A phenylalanine on a strand of the target, a KOW domain-containing protein from unclassified Autographiviridae, lay against the first helix of an 85-residue minibinder. All structures and effects described here were computed, and none was confirmed by experiment.

Target sequence: MATLKPLVKFKQGDIVTLKAAKGPFDAGTQGSVVDIAFDGTVLSYTVRVPDDVYGNADIRDTKEADIELVPGQAARN

Starting binder: PSREEVLRIVWSWVEEAAAKYGLSITTMMNIMVDAQEEYAAIKEAAGEGEEVDLDEMSEEELEELREIFEKRVEEYAAALKAASQ

Structure prediction before any mutation:
């Protein structure tokens, strides 16, 4: 099977985990992609994670290298 | 073209499609992700190697991806219209 090296790796609705800590959120924190942006140079993602105090929190300016799909998450039909 | 240049070209398609149909950029990017997968599947079926690298696309390959993207956008827009009736 061919290996794809995509231009755009994640889409809205993908369930992802942080590879490393970002601010108050530890490595392994799980969330969903809610927005995709491009500044003319790089893509950035907003990842919405659960938060016990506020219900959820948005981690902005997340790069492709900062996150990975949850194991068992497949491309949607 | 460099990865940065390819991304700018692809982003311009996304912006144009979003404006044309009055849909969000993020929706068009979701369609772009699916278009990338279809492009890779077509190349695999044609026996064109074990790796499909979208960072190193020729002008012809970019046009192929654009055609897939635009087709999928039109299908998506038609499905939305049908569902609203």
């Amino acid at each position: 099977m061919a290996t794809l090296k995509p231009l755009v790796k994640f889409k809205q609705g993908d369930i992802v985990t942080l590879k490393a800590a970002k601010g108050p959120f530890d490595a392994g924190t799980q969330g969903s992609v809610v927005d995709i942006a491009f500044d003319g140079t790089v893509l950035s993602y907003t990842v919405r994670v659960p938060d016990d105090v506020y219900g959820n929190a948005d981690i902005r300016d997340t790069k492709e290298a900062d996150i990975e799909l949850v194991p068992g998450q497949a491309a949607r039909n | 073209p460099s990865r940065e240049e390819v991304l700018r070209i692809v982003w311009s398609w996304v912006e144009e499609a979003a404006a044309k149909y009055g849909l969000s950029i993020t929706t068009m990017m979701n369609i772009m992700v699916d278009a990338q997968e279809e492009y890779a599947a077509i190349k695999e079926a044609a026996g064109e190697g074990e790796e499909v690298d979208l960072d190193e696309m020729s002008e012809e390959e970019l046009e192929e991806l654009r055609e897939i993207f635009e087709k999928r956008v039109e299908e998506y827009a038609a499905a939305l219209k049908a569902a609203s009736q």

That phenylalanine, target F38, met binder L7, R8 and W11. The binder's second helix ran past target I36, Q12, K11 and V8, and the loop after it paired backbone to backbone with T3 and K5 of the target's N-terminal segment. Each round mutated the parent, meaning the best design up to that point.

## Round 1

Following R3S, R8F and Q36H, the complex showed greatly impaired predicted binding. No reliable pose emerged. In the parent, binder R3 and Q36 had hydrogen-bonded to the target backbone along P6 to V8, and binder R8 to that of target G40. Losing these anchors probably mattered, though their shares could not be separated.

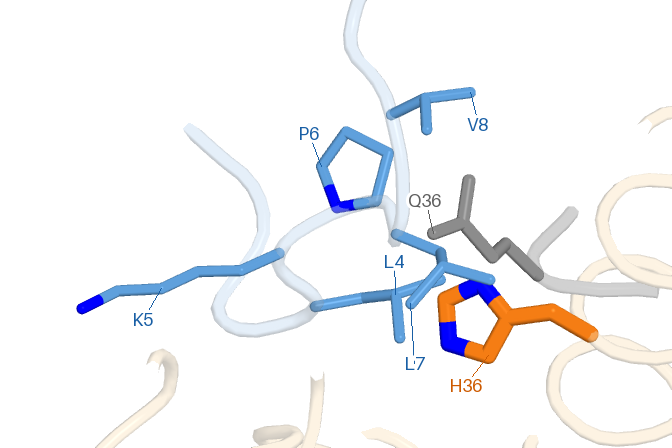
Q36H beside target L4 to V8, with the old side chain gray, the new one orange and target residues blue. In every panel, a dashed line is a polar contact in that particular model; some don't hold up in repeat predictions, and the text doesn't count them.

## Round 2

With T26Y and E50V introduced, the computed verdict for binding was impairment. Binder Y26 still hydrogen-bonded to target D35 but lacked threonine's bond to the target I36 backbone, and binder V50 no longer paired with target T3. Binder N30 also let go of target Q12, perhaps crowded by the ring.

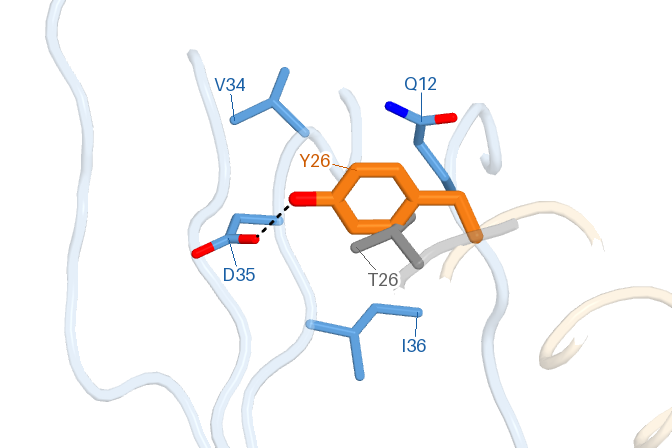
T26Y with target Q12, V34, D35 and I36.

## Round 3

Once V10P, E51A and L54W were made, the modelled interaction was severely undermined. The binder could not be placed with confidence. Alanine removed a salt bridge to target K5, tryptophan added bulk against target L4, P6 and L7, and proline may have distorted the first helix.

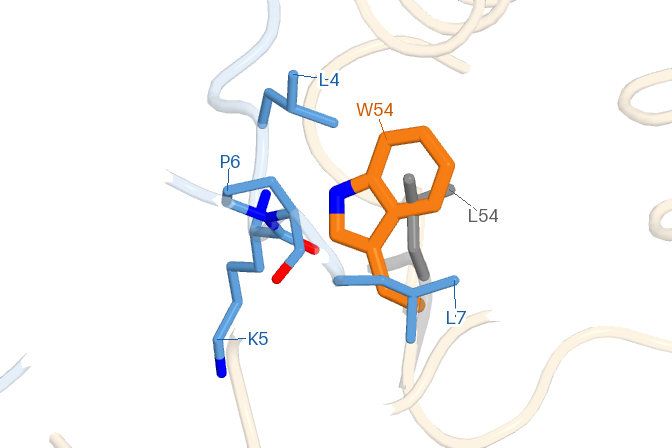
L54W laid onto the parent's pose, beside target L4 to L7.

## Round 4

Mutations V6N and W11H: predicted affinity went up sharply. Binder W11 had covered target A37, F38 and L43, whereas histidine kept only F38. Binder N6 lay against target L7 as valine had, and binder R3 and V10 now joined it there. The smaller ring may have let the helix settle better, but neither mutation was tested alone. This variant became the parent.

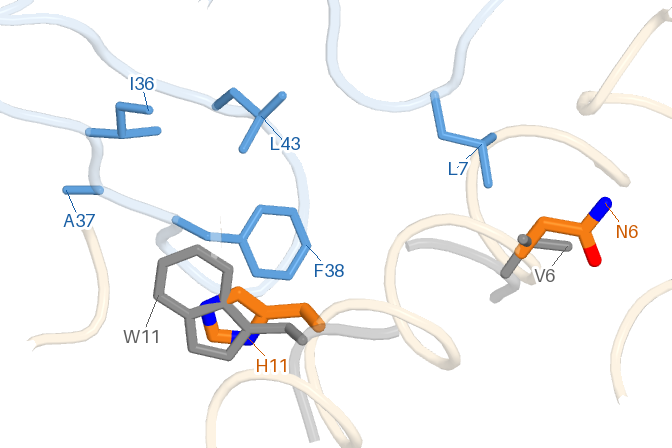
W11H and V6N with target L7, A37, F38 and L43.

## Round 5

Following D34V, Q36N and V52Y, predicted binding was far weaker, and the pose was unresolved. Valine could not keep binder D34's salt bridge to target K11. Asparagine was perhaps too short for glutamine's bonds to the target L7 and V8 backbone, while tyrosine enlarged a loop residue that had rested on target L4.

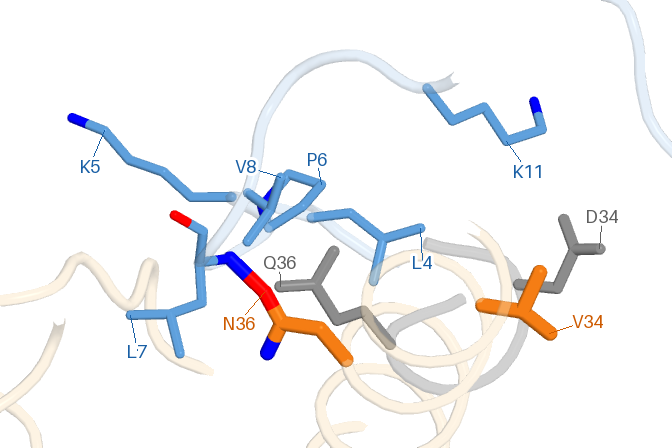
Q36N and D34V with target L4 to V8 and K11.

## Round 6

When R3F, D34N and E51Y were introduced, the verdict was a large impairment in predicted binding. Binder F3 retained packing on target L7 but lost arginine's backbone bonds and its salt bridge to target E64. Binder N34 held target K11 by a hydrogen bond instead of a salt bridge. New packing of binder Y51 on target T3 and K5 evidently did not compensate.

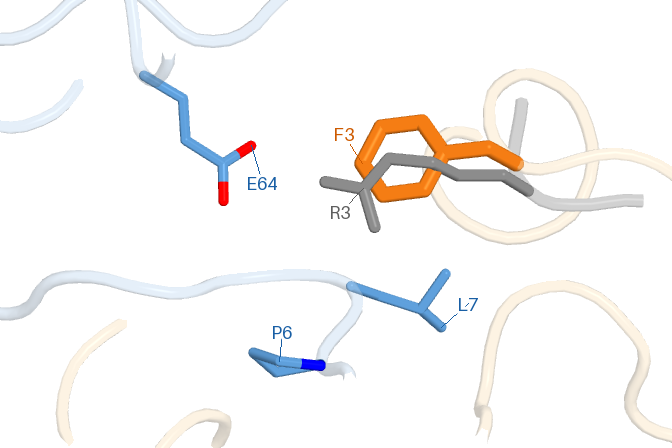
R3F with target P6, L7 and E64.

## Round 7

Once E4N, N30Y and L54M were made, the computed interaction was badly weakened. Binder Y30 reached target I36 and kept its bond to the target Q12 backbone, but lost the one to that side chain. Binder T26 also stopped packing on Q12. Binder N4 and M54 behaved like their predecessors, so suspicion fell on the disturbed polar fit around target Q12.

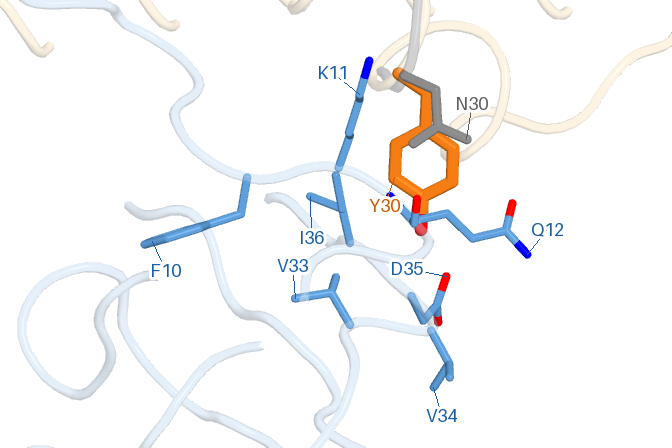
N30Y with target F10 to Q12 and V33 to I36.

## Round 8

Mutations L7A, E37Q and E51L: predicted affinity went down. Binder L7 had spanned target L7, F38 and L43, but alanine only grazed the first, probably leaving a hydrophobic gap. Binder Q37 stayed peripheral. Gains elsewhere, including binder L51 against target T3 and K5, were not enough.

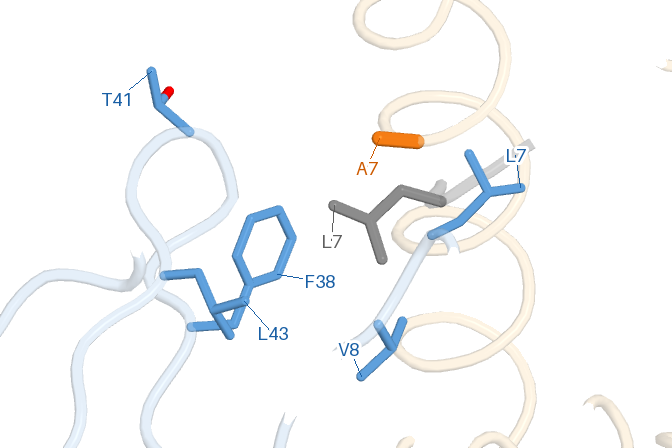
Binder L7A with target L7, F38, T41 and L43.

## Round 9

Following R8T and I25K, the complex showed poorer predicted binding. Binder T8 only brushed target F38 and T41, where arginine had lain along F38 and bonded to the target G40 backbone. Threonine probably lacked the reach. Binder K25 gave up isoleucine's faint contact with target I36.

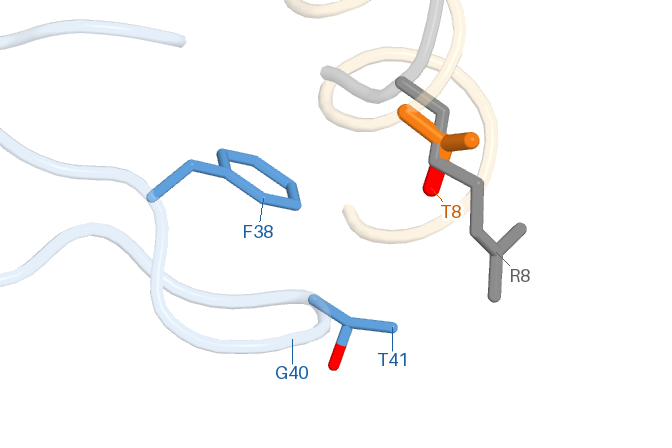
R8T with target F38, G40 and T41.

## Round 10

With E4L, E37P and G49A introduced, the computed verdict for binding was improvement. Binder E4 had hardly reached target T41, whereas leucine packed against both T41 and F38, plausibly giving the aromatic ring a better nonpolar neighbour. Binder P37 settled onto target L4, and binder A49 skimmed target A2. All three mutations passed into the new parent.

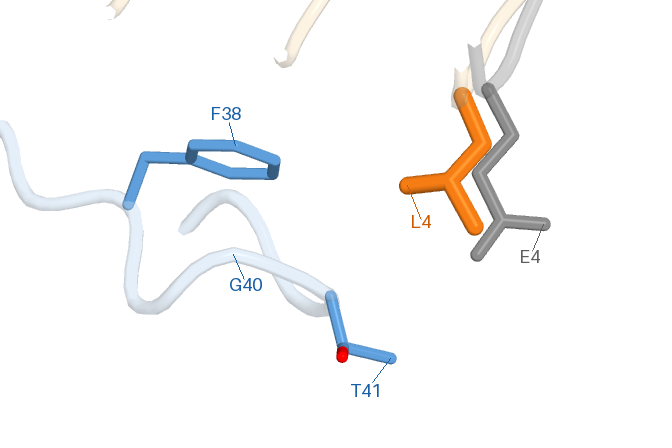
E4L with target F38, G40 and T41.

## Round 11

Once L4I, H11S and Q36R were made, the modelled interaction was heavily undermined, leaving no trustworthy pose. The first two mutations altered binder residues that had covered target F38. Arginine may also have fitted poorly where binder Q36 had bonded to the target L7 and V8 backbone.

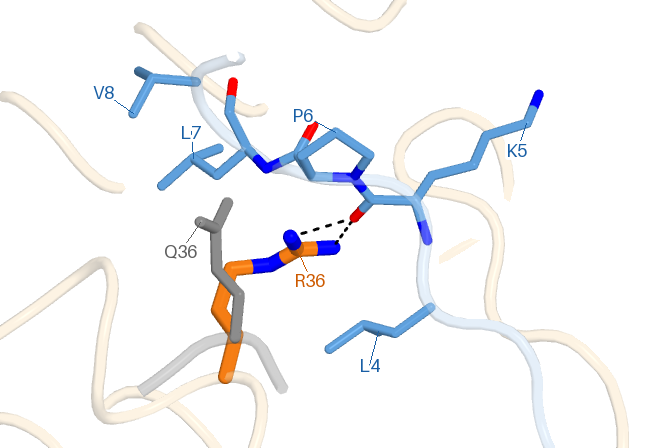
Q36R with target L4 to V8.

## Round 12

Mutations M32I, E44I and A79R: predicted affinity went up. Binder I32 packed against target V8, where methionine had made no lasting contact. Binder I44 gave up glutamate's bonds to the target M1 and A2 backbone, and binder R79, on the third helix, stayed off the interface. The added hydrophobic contact was a plausible, unisolated cause. This variant became the parent.

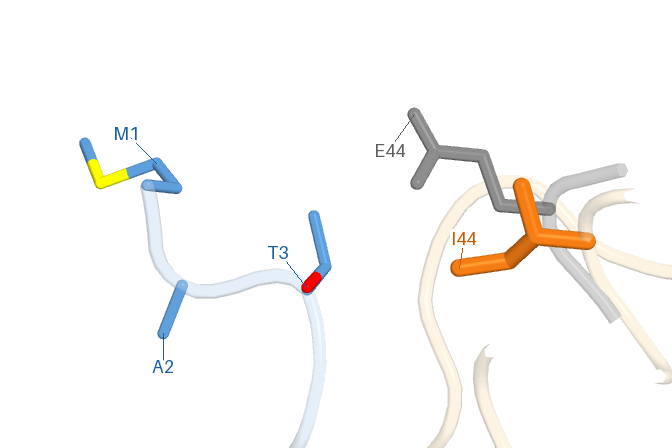
E44I with target M1, A2 and T3.

## Round 13

Following R3P, H11W and L54Y, predicted binding was greatly impaired. Binder P3 lost all of arginine's polar contacts, and the restored binder W11 regained target A37. Binder Y54 lost leucine's packing on target L4 and its backbone bond to target K5. Binder V52 also left target T3 and L4, suggesting that the loop had peeled away.

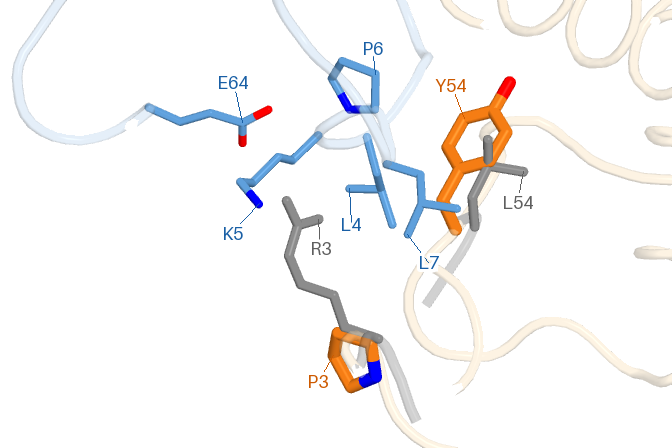
L54Y and R3P with target L4 to L7 and E64.

## Round 14

When N6Y, N30I and D34N were introduced, the verdict for predicted binding was severe impairment. No dependable pose was found. Isoleucine could not supply binder N30's side-chain hydrogen bonds to target Q12, binder N34 lacked the charge to pair with target K11, and binder Y6 brought bulk beside target L7.

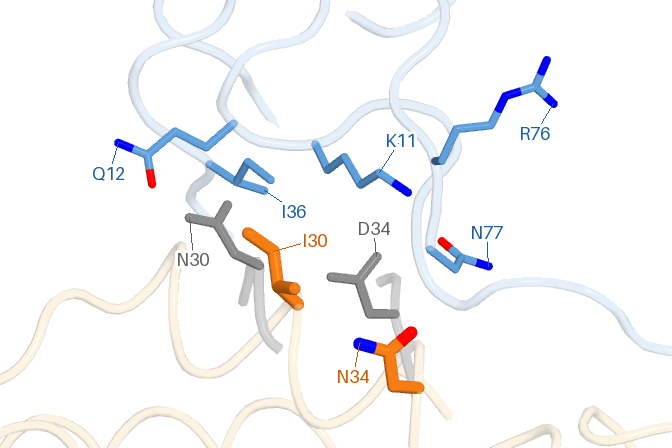
N30I and D34N with target K11, Q12, I36 and N77.

## Round 15

Once L7V, R8Y and L54F were made, the computed interaction was much weaker. Binder V7 and Y8 both met target F38, though tyrosine lost the bond to target G40. Binder F54 kept leucine's contacts, while binder P37 and V52 came off target L4. These modest shifts did not readily explain so large a drop.

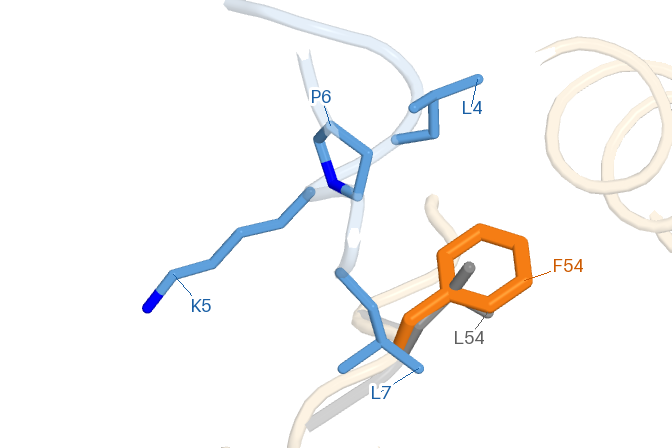
L54F with target L4, K5, P6 and L7.

## Round 16

Mutations I32V, D34E and L54Y: predicted affinity went down. Binder V32 still met target V8, but binder E34 lost the salt bridge to target K11 despite keeping its charge, so length probably mattered. Binder Y54 again lost target L4 and K5, and binder R3 shifted from target E64 toward the like-charged K5.

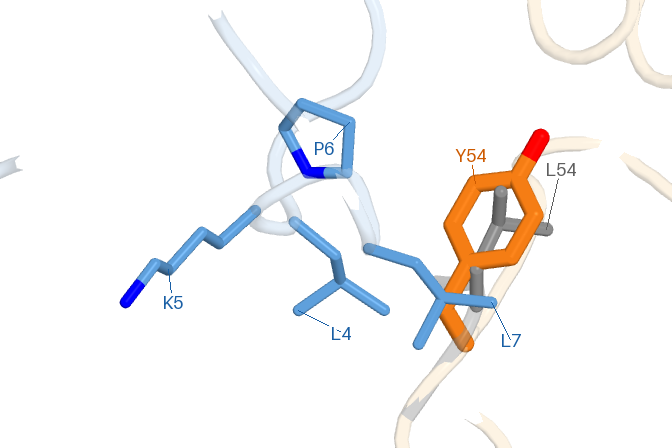
L54Y with target L4 to L7.

## Round 17

Following R8K, E51Q and L54F, predicted binding was essentially unchanged, and the parent was kept. Binder K8 packed on target F38 without bonding to G40, binder Q51 met target T3, and binder F54 preserved leucine's contacts. Binder P37 and V52 again left target L4. This suggested that the drop in round 15 owed more to L7V or R8Y than to L54F.

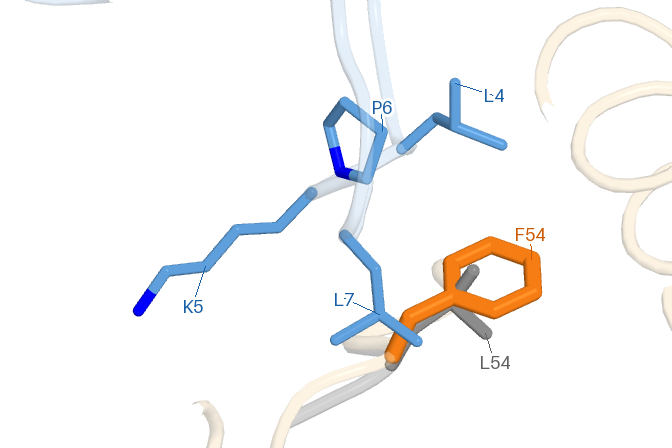
L54F beside target L4 to L7.

## Round 18

With R3E, Q36N and E50L introduced, the computed verdict for binding was a large impairment. The binder's placement became uncertain. Binder E3 would likely repel target E64, arginine's former partner, and shortening binder Q36 again put its backbone bonds at risk. Binder E50 had only grazed target T3.

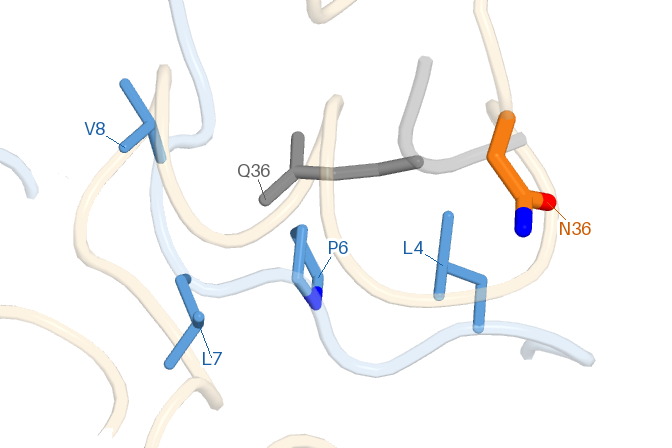
Q36N laid onto the parent's pose, with target L4, P6, L7 and V8.

## Round 19

Once I32K and E51T were made, the predicted interaction was severely undermined, with no reliable pose. Binder E51 had only brushed target M1 to T3, so the likelier cause was a charged lysine where binder I32 had met the hydrophobic target V8.

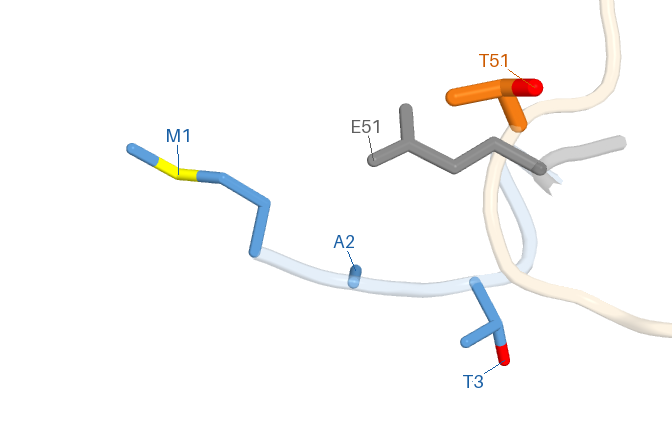
E51T laid onto the parent's pose, with target M1, A2 and T3.

## The resulting design

The best design came from round 12 and was predicted to bind far better than the start, with a confidently modelled interface. It carried E4L, V6N, W11H, M32I, E37P, E44I, G49A and A79R.

Final binder: PSRLENLRIVHSWVEEAAAKYGLSITTMMNIIVDAQPEYAAIKIAAGEAEEVDLDEMSEEELEELREIFEKRVEEYAARLKAASQ

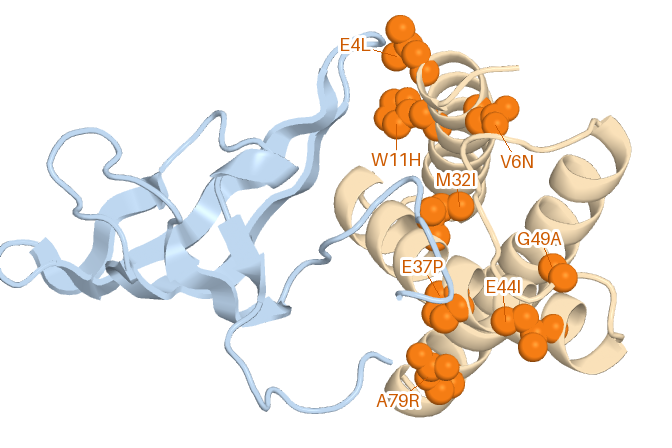
The whole final complex, with the target pale blue, the binder pale orange and side chains that differ from the start as orange spheres.

## What the predictions favored

Mutations always came in groups, so each preference is an inference. The predictions favored keeping the binder's polar anchors: R3 for the target P6 and L7 backbone and E64, Q36 for the target L7 and V8 backbone, N30 for target Q12, D34 for target K11, and T26 for target D35 and I36. Every variant that replaced one fared worse, even when the substitute was a close relative.

Around target F38, they favored leucines at binder positions 4 and 7, a long basic side chain at 8, and histidine over tryptophan at 11, which arrived together with N6. Along the target's N-terminal segment, they favored nonpolar packing, with binder I32 on target V8, binder P37 on target L4, and binder V52 and L54 holding the loop's backbone pairing. Phenylalanine was tolerated at binder position 54 in one combination, and the hydrogen bonds to target M1 and A2 appeared dispensable.

On the binder, the predictions argued against reversing the charge at position 3, adding charge at 32, shrinking 7 or 8 to a short side chain, and placing tyrosine at 26, 30 or 54.